# Reading a minibinder interface on an MmcQ/YjbR family protein

The surface covered by this minibinder lay across two helical stretches of the target, a bacterial MmcQ/YjbR family DNA-binding protein, and their neighbouring loops. It mixed aliphatic side chains and tyrosines with aspartates and glutamates. The 89-residue binder met it mainly through helix 1.

Target sequence: MQKKSLDKFLLSKPCSKKEFPFGEEITVFKVKNKMFALYWIEEGLIRINLKCDPNDALAYREIYSSVIEGYHMNKKYWNTIILDKSIDNKIIKEMINESYNLVVEKLTKKQKEEIKLNKC

Starting binder: NEHRKLTKEERKQNIRLLKRILKIFGMRVSIIGSKKSQKKFKKVKKKSEKEIKALEKANKGNVKMSLAEFKKIANRHVSQYRAILAKDQ

Predicted complex (target, then binder):
Amino acid sequence: MQKKSLDKFLLSKPCSKKEFPFGEEITVFKVKNKMFALYWIEEGLIRINLKCDPNDALAYREIYSSVIEGYHMNKKYWNTIILDKSIDNKIIKEMINESYNLVVEKLTKKQKEEIKLNKC
Amino acid sequence: NEHRKLTKEERKQNIRLLKRILKIFGMRVSIIGSKKSQKKFKKVKKKSEKEIKALEKANKGNVKMSLAEFKKIANRHVSQYRAILAKDQ
């Protein structure tokens, strides 16, 4: 998946905001100030960290060689996905949806309501 | 040592992993699989669920299993699921 398409999809998530809290080399996406995705480019490939149910995280790592333990993140809850074209873009988008939903689910009832009303 | 017998909790965790592998392949088949692959997966899913239920019953009865024995089962499950999607690539 190209960087432009990835950014467009990540920003399409309700109340998604693009930030650079760790410098220009790492692109972070947050909802209600909570990180749901971050990516960087390494060796010409996008690497993206996504939040994941701990059991799903282990299963993804078993199924895909391009899915590894979350780099500089809690490895129980985060995977790193190497966008080397071995995983279909539709599956990558579903992994992003899962990460976003996990983060939103932990937000307050008021914050969830605000997201529904597009109040970011 | 991969030949040591797993604890009851380790067996439970490994059975949970089999369930999640099945769930994730089901999602893949749903998103990228042909109608033929979806139909074939439905049959394989039923077979895998029966085996997983049998493993749960064996674990409840404290039947011992090594990591090597579990890996053999997991590899067979993954291979079966990958074969279903091989023609959709």

Nothing was measured in a lab: every structure and outcome here was computed. Each candidate was ranked against the incumbent, the best design at that point, and only edits that beat it were carried forward.

## 1. p.Ile31Asp

Binder Ile31, in helix 1, rested against the target's Lys90, Ile91 and Glu94. The predicted effect of p.Ile31Asp on binding was a large reduction. The candidate could not be placed reliably on the target. Aspartate probably sacrificed nonpolar packing while bringing a negative charge near Glu94.

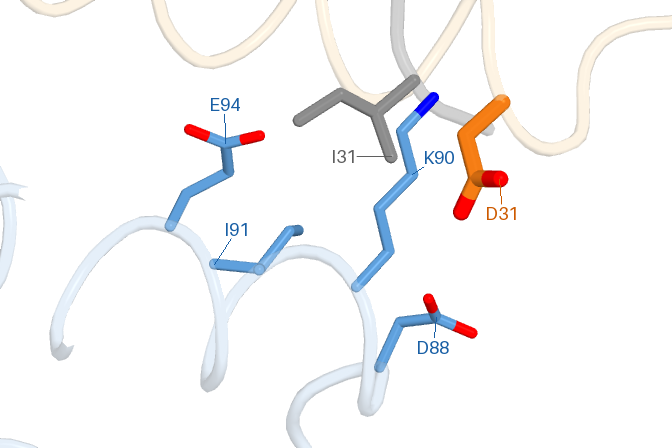
The p.Ile31Asp edit, with the old side chain gray, the new one orange, and target Asp88, Lys90, Ile91 and Glu94 blue. Only one of the repeated predictions is pictured each time, with dashes for its possible hydrogen bonds; the text goes by what most predictions agree on, which may be fewer bonds.

## 2. p.Ile21Glu

Ile21, also in helix 1, touched target Ala59, Glu62 and Ile63. In this binder, p.Ile21Glu sharply reduced predicted binding. No dependable complex emerged, plausibly because burying a carboxylate against nonpolar groups, beside another glutamate, is costly.

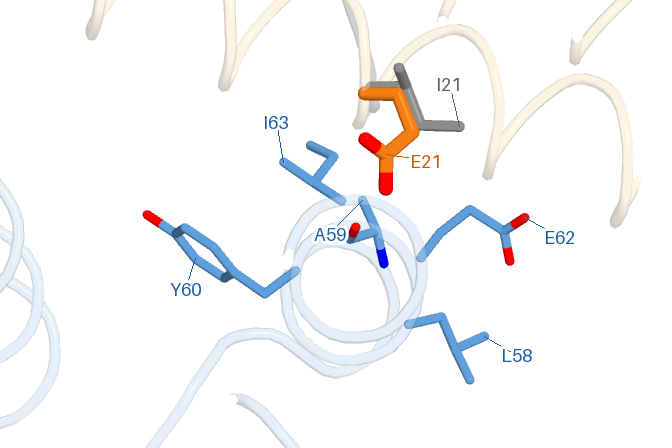
The p.Ile21Glu variant laid onto the earlier design's pose, with target Ala59, Glu62 and Ile63.

## 3. p.Ile24Phe

One helical turn along, binder Ile24 sat among target Asp56, Ala59, Tyr60 and Ile63. According to the structural model, p.Ile24Phe greatly decreased binding. The binder's placement became uncertain. Phenylalanine is also hydrophobic, but its ring may have been too large for the space.

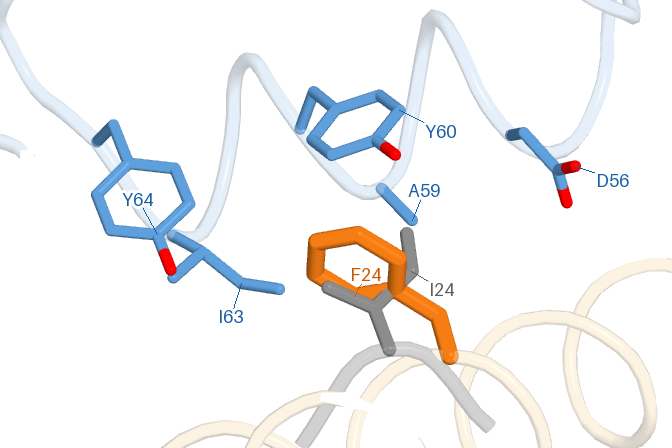
The p.Ile24Phe edit among target Asp56, Ala59, Tyr60, Ile63 and Tyr64.

## 4. p.Arg20Tyr

Binder Arg20, in helix 1, formed salt bridges with target Asp53 and Asp56 and leaned on Asn55. The p.Arg20Tyr candidate was predicted to bind far more weakly than the incumbent. Its contacts could not be assigned, but a rigid, neutral ring was probably a poor partner for those aspartates.

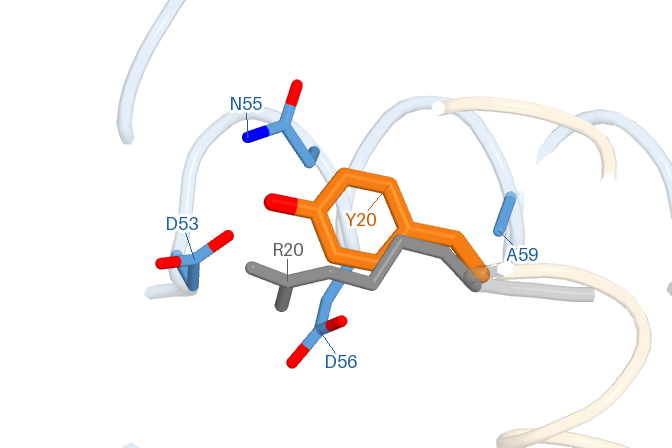
The p.Arg20Tyr variant laid onto the earlier design's pose, with target Asp53, Asn55 and Asp56.

## 5. p.Arg82Lys

From helix 3, binder Arg82 hydrogen-bonded to the backbone of target Ile63. Engineered into the incumbent, p.Arg82Lys roughly preserved predicted binding. Lysine, also a donor, made the same bond, which may explain the tolerance, although binder Met27 lost contact with target Glu94. The edit was not kept.

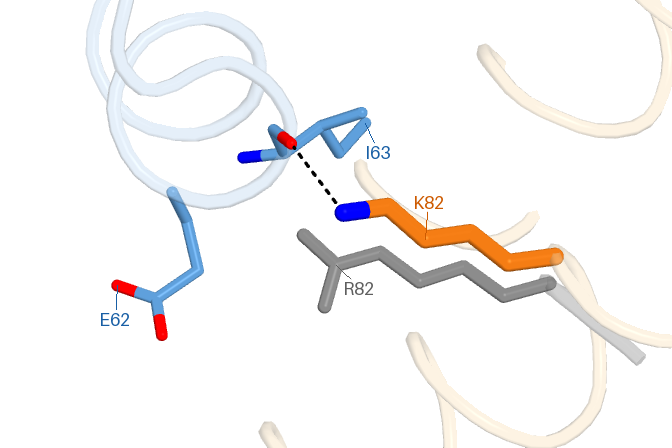
The p.Arg82Lys edit beside target Glu62 and Ile63.

## 6. p.Arg20Lys

Lysine retained the positive charge with which binder Arg20 engaged target Asp53 and Asp56. The effect of p.Arg20Lys on computed binding was a large reduction, with no trustworthy arrangement of the partners. Charge alone seemed insufficient, perhaps because lysine lacks arginine's planar array of hydrogen-bond donors.

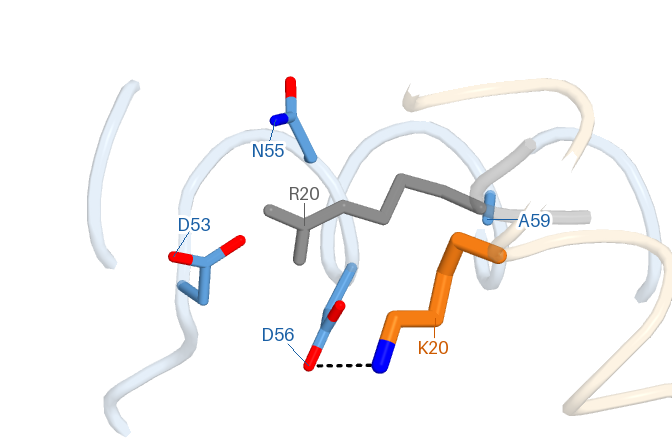
The p.Arg20Lys edit near target Asp53, Asn55, Asp56 and Ala59.

## 7. p.Arg20Trp

Tryptophan replaced the same binder arginine, facing target Asp53, Asn55 and Asp56. In this binder, p.Arg20Trp strongly reduced predicted binding and left the complex poorly defined. As with tyrosine, a bulky aromatic probably fitted badly against this polar patch.

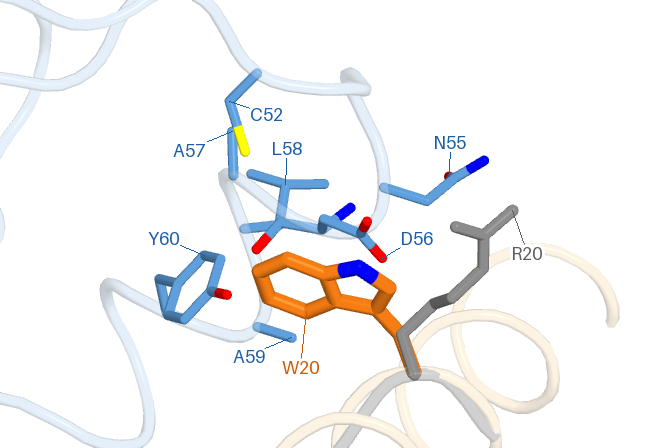
The p.Arg20Trp variant laid onto the earlier design's pose, with target residues including Asn55, Asp56 and Ala59.

## 8. p.Ala74Arg

Binder Ala74, in helix 3, had no consistent contact with the target. According to the structural model, p.Ala74Arg greatly increased binding. Arginine lay against target Glu62 and formed a salt bridge with it, while binder Arg28 gained contact with target Ile63. The longer side chain probably helped by reaching surface that alanine could not. This candidate became the incumbent.

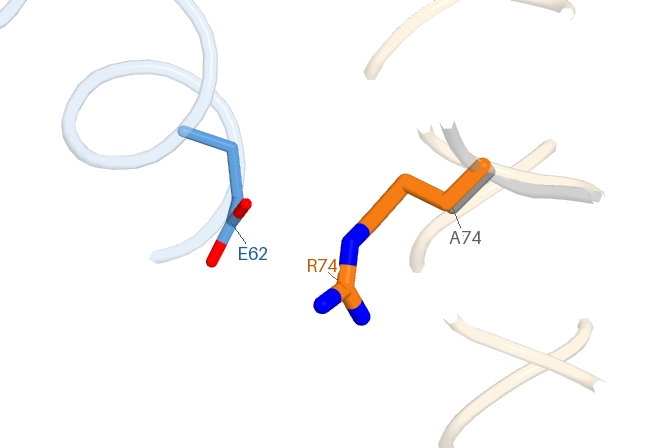
The p.Ala74Arg edit beside target Glu62.

## 9. p.Arg82Phe

Binder Arg82 donated a hydrogen bond to the backbone of target Ile63. The p.Arg82Phe candidate was expected to bind much more weakly than the incumbent. The ring touched Ile63 but could not make that bond, and binder Arg28 and Ile32 lost contact with target Ile63 and Ile91, respectively. Since lysine had been tolerated, a donor or positive charge appeared important here.

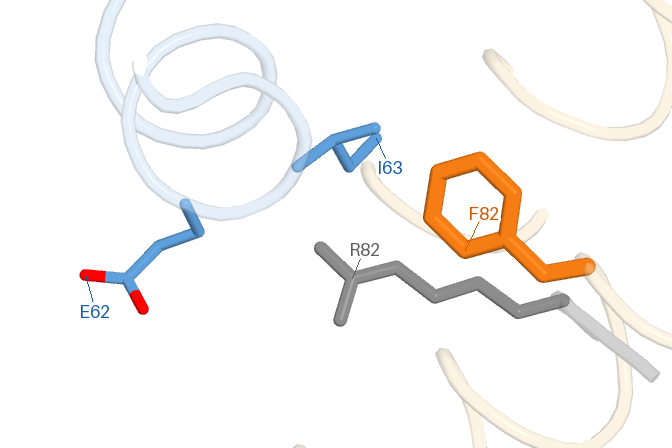
The p.Arg82Phe edit beside target Glu62 and Ile63.

## 10. p.Lys40Glu

Binder Lys40, in helix 2, made no lasting contact with the target. Engineered into the incumbent, p.Lys40Glu tightened predicted binding. Glutamate made none either, so the contacts did not explain the gain. The edit was carried forward alongside p.Ala74Arg.

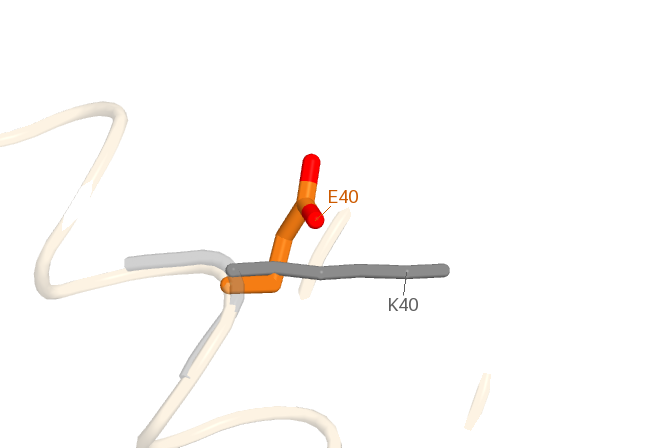
The p.Lys40Glu edit, with no target residue close enough to draw.

## 11. p.Ile24Val

Binder Ile24 nestled against target Asp56, Ala59, Tyr60 and Ile63. The predicted effect of p.Ile24Val, judged against the incumbent, was a large reduction in binding. One carbon smaller, valine reached only Tyr60 and Ile63. Together with the phenylalanine result, this suggested a site with a narrow tolerance for size and shape.

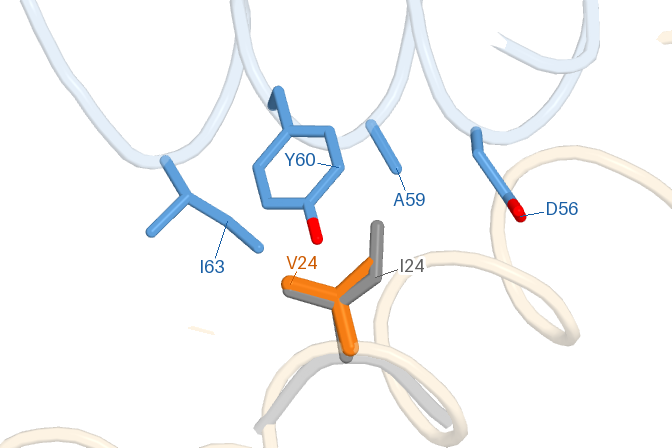
The p.Ile24Val edit among target Asp56, Ala59, Tyr60 and Ile63.

## 12. p.Arg28Ile

Binder Arg28, in helix 1, lay across target Ile63, Tyr64 and Ile91 and hydrogen-bonded to Tyr64. In this binder, p.Arg28Ile boosted predicted binding. Isoleucine kept those neighbours without the hydrogen bond, while binder Ile24 lost touch with target Ala59. A nonpolar side chain probably covered this hydrophobic patch without the cost of partly burying a charge. The edit joined the incumbent.

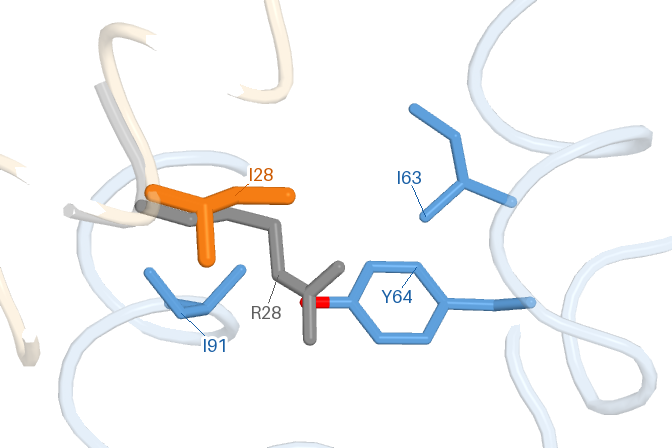
The p.Arg28Ile edit against target Ile63, Tyr64 and Ile91.

## 13. p.Ile21Met

Binder Ile21 contacted target Ala59, Glu62 and Ile63. According to the structural model, p.Ile21Met left binding essentially unaffected. Methionine kept Ala59 and Glu62, but both it and binder Phe25 lost Ile63. New packing may have compensated: binder Arg20 against target Asp56 and Ala59, and binder Ile24 against Ala59. The incumbent stayed.

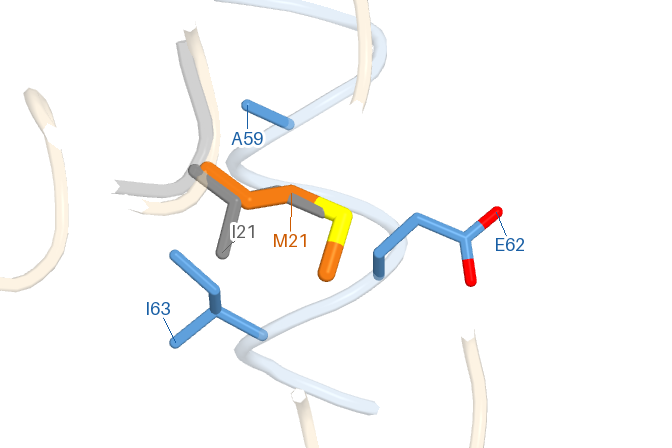
The p.Ile21Met edit near target Ala59, Glu62 and Ile63.

## 14. p.Met27Leu

Binder Met27, in helix 1, rested on target Tyr60 and Glu94. The p.Met27Leu candidate was predicted to bind about as strongly as the incumbent. Leucine only grazed target Tyr60, Glu94 and Glu98, but binder Arg20 and Ile24 gained the same packing as in the previous candidate, perhaps offsetting the loss. Methionine was retained.

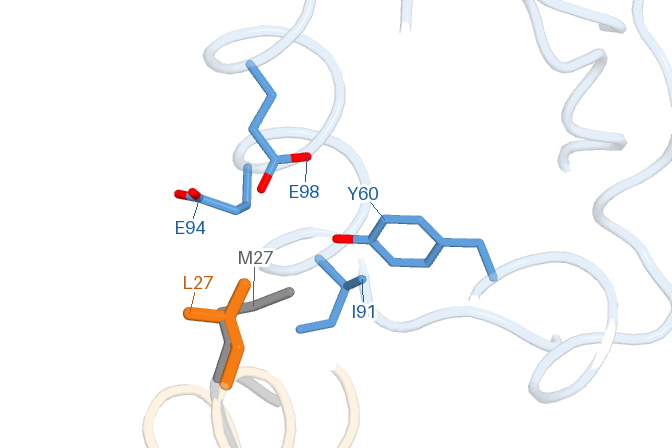
The p.Met27Leu edit near target Tyr60, Ile91, Glu94 and Glu98.

## 15. p.Arg20Asn

Binder Arg20 still paired with target Asp53 and Asp56 and touched Asn55. Engineered into the incumbent, p.Arg20Asn roughly preserved modelled binding and was not adopted. Asparagine gave up the salt bridges, stayed against Asn55 and hydrogen-bonded to Asp56.

Suitable hydrogen-bond geometry may therefore have mattered more than charge. However, tyrosine, lysine and tryptophan were tried in the starting design, and the edits kept since then may have made this position more forgiving.

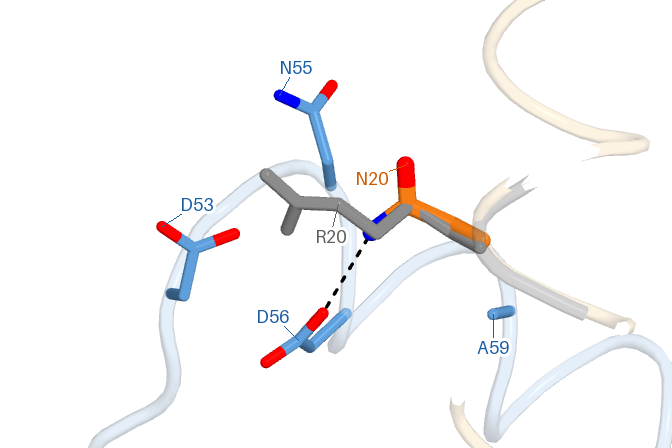
The p.Arg20Asn edit near target Asp53, Asn55, Asp56 and Ala59.

## 16. p.Ile28Leu

Binder Ile28 covered target Ile63, Tyr64 and Ile91. The effect of p.Ile28Leu on predicted binding was a reduction. Leucine held on to Tyr64 and Ile91 but lost Ile63. Because the two side chains are isomers, the position of the branch was the likely difference.

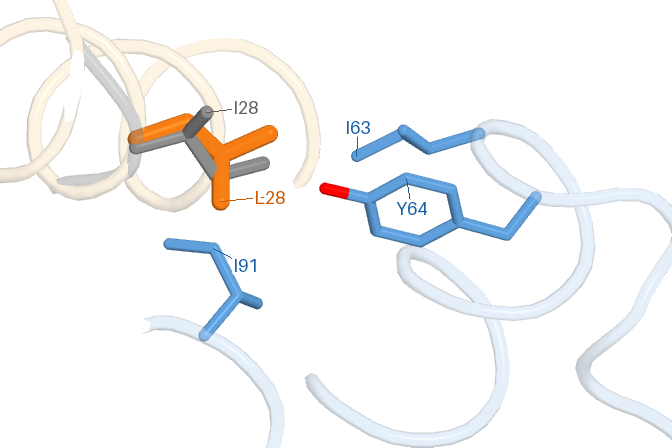
The p.Ile28Leu edit against target Ile63, Tyr64 and Ile91.

## 17. p.Arg74Asn

Binder Arg74 lay along target Glu62 and formed a salt bridge with it. In this binder, p.Arg74Asn did not appreciably alter predicted binding. Asparagine merely brushed Glu62, so the salt bridge appeared dispensable in this background and may not have fully explained arginine's advantage over alanine. Arginine stayed.

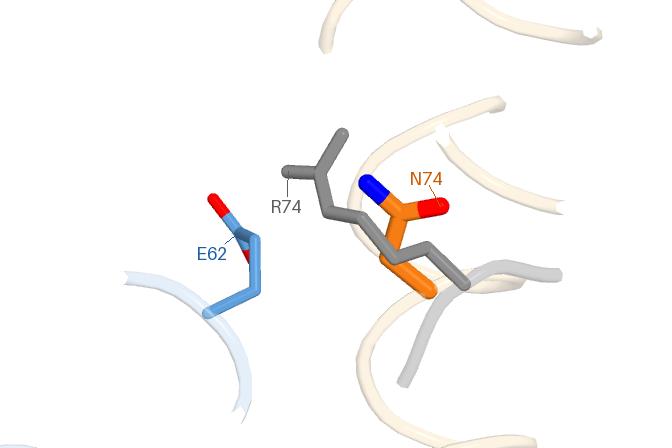
The p.Arg74Asn edit beside target Glu62.

## 18. p.Met27Lys

Binder Met27 touched target Tyr60 and Glu94. According to the structural model, p.Met27Lys left binding about the same. Lysine lost Tyr60, stayed against Glu94 and formed salt bridges with target Glu94 and Glu98, while binder Ile24 regained target Ala59. The charge pairing may only have repaid the lost packing and the cost of shedding water. The edit was not kept.

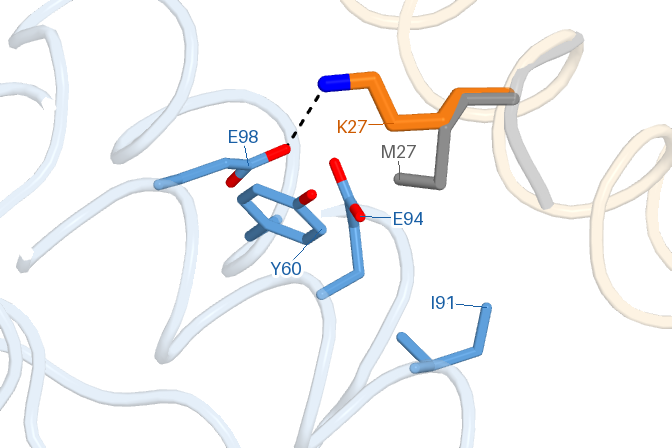
The p.Met27Lys edit near target Tyr60, Ile91, Glu94 and Glu98.

## 19. p.Arg16Asn

Binder Arg16, in helix 1, leaned on target Asn55. The p.Arg16Asn candidate was computed to bind about as strongly as the incumbent, which remained in place. Asparagine scarcely reached Asn55, suggesting that this peripheral contact contributed little.

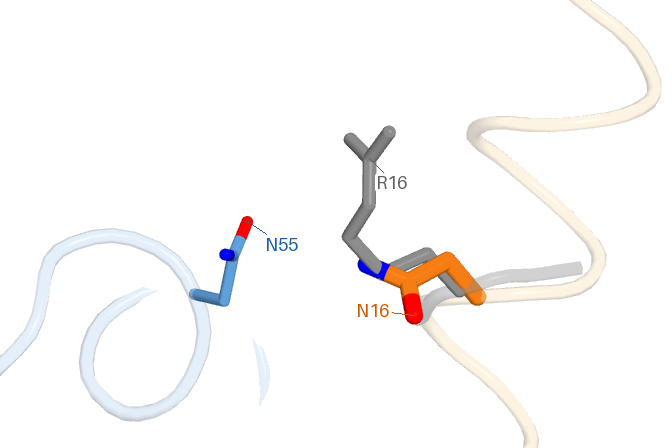
The p.Arg16Asn edit beside target Asn55.

## The best-ranked design

The overall best was candidate 12, carrying p.Arg28Ile, p.Lys40Glu and p.Ala74Arg. It ranked far above the start in predicted binding, and its interface was modelled with confidence.

Final binder: NEHRKLTKEERKQNIRLLKRILKIFGMIVSIIGSKKSQKEFKKVKKKSEKEIKALEKANKGNVKMSLAEFKKIRNRHVSQYRAILAKDQ

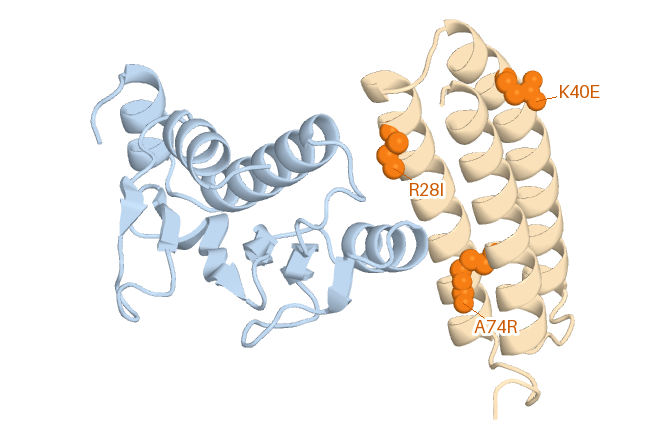
The whole final complex, with the target pale blue, the binder pale orange and the side chains that differ from the start as orange spheres.

## What this target wants from a binder

The predictions favored a hydrophobic stripe along helix 1, with isoleucines at binder positions 21, 24, 28 and 31 covering the target from Ala59 and Tyr60 through Ile63 and Tyr64 to Ile91. Shape counted: isoleucine beat valine and phenylalanine at 24, and arginine and leucine at 28, whereas 21 also accepted methionine.

Around that stripe, they favored particular polar partners. Binder position 20 suited arginine facing target Asp53 and Asp56, with asparagine tolerated in the improved design. Position 82 suited arginine or lysine donating to the backbone of target Ile63. At 74, opposite target Glu62, arginine far outranked alanine, and asparagine later matched it. Binder positions 16 and 27 tolerated the changes tried, and glutamate was preferred to lysine at 40 for no reason visible in the contacts.

The choices to avoid, according to the predictions, were acidic residues at binder positions 21 and 31, a larger or smaller side chain at 24, aromatic rings at 20 and 82, and lysine as a stand-in for arginine at 20.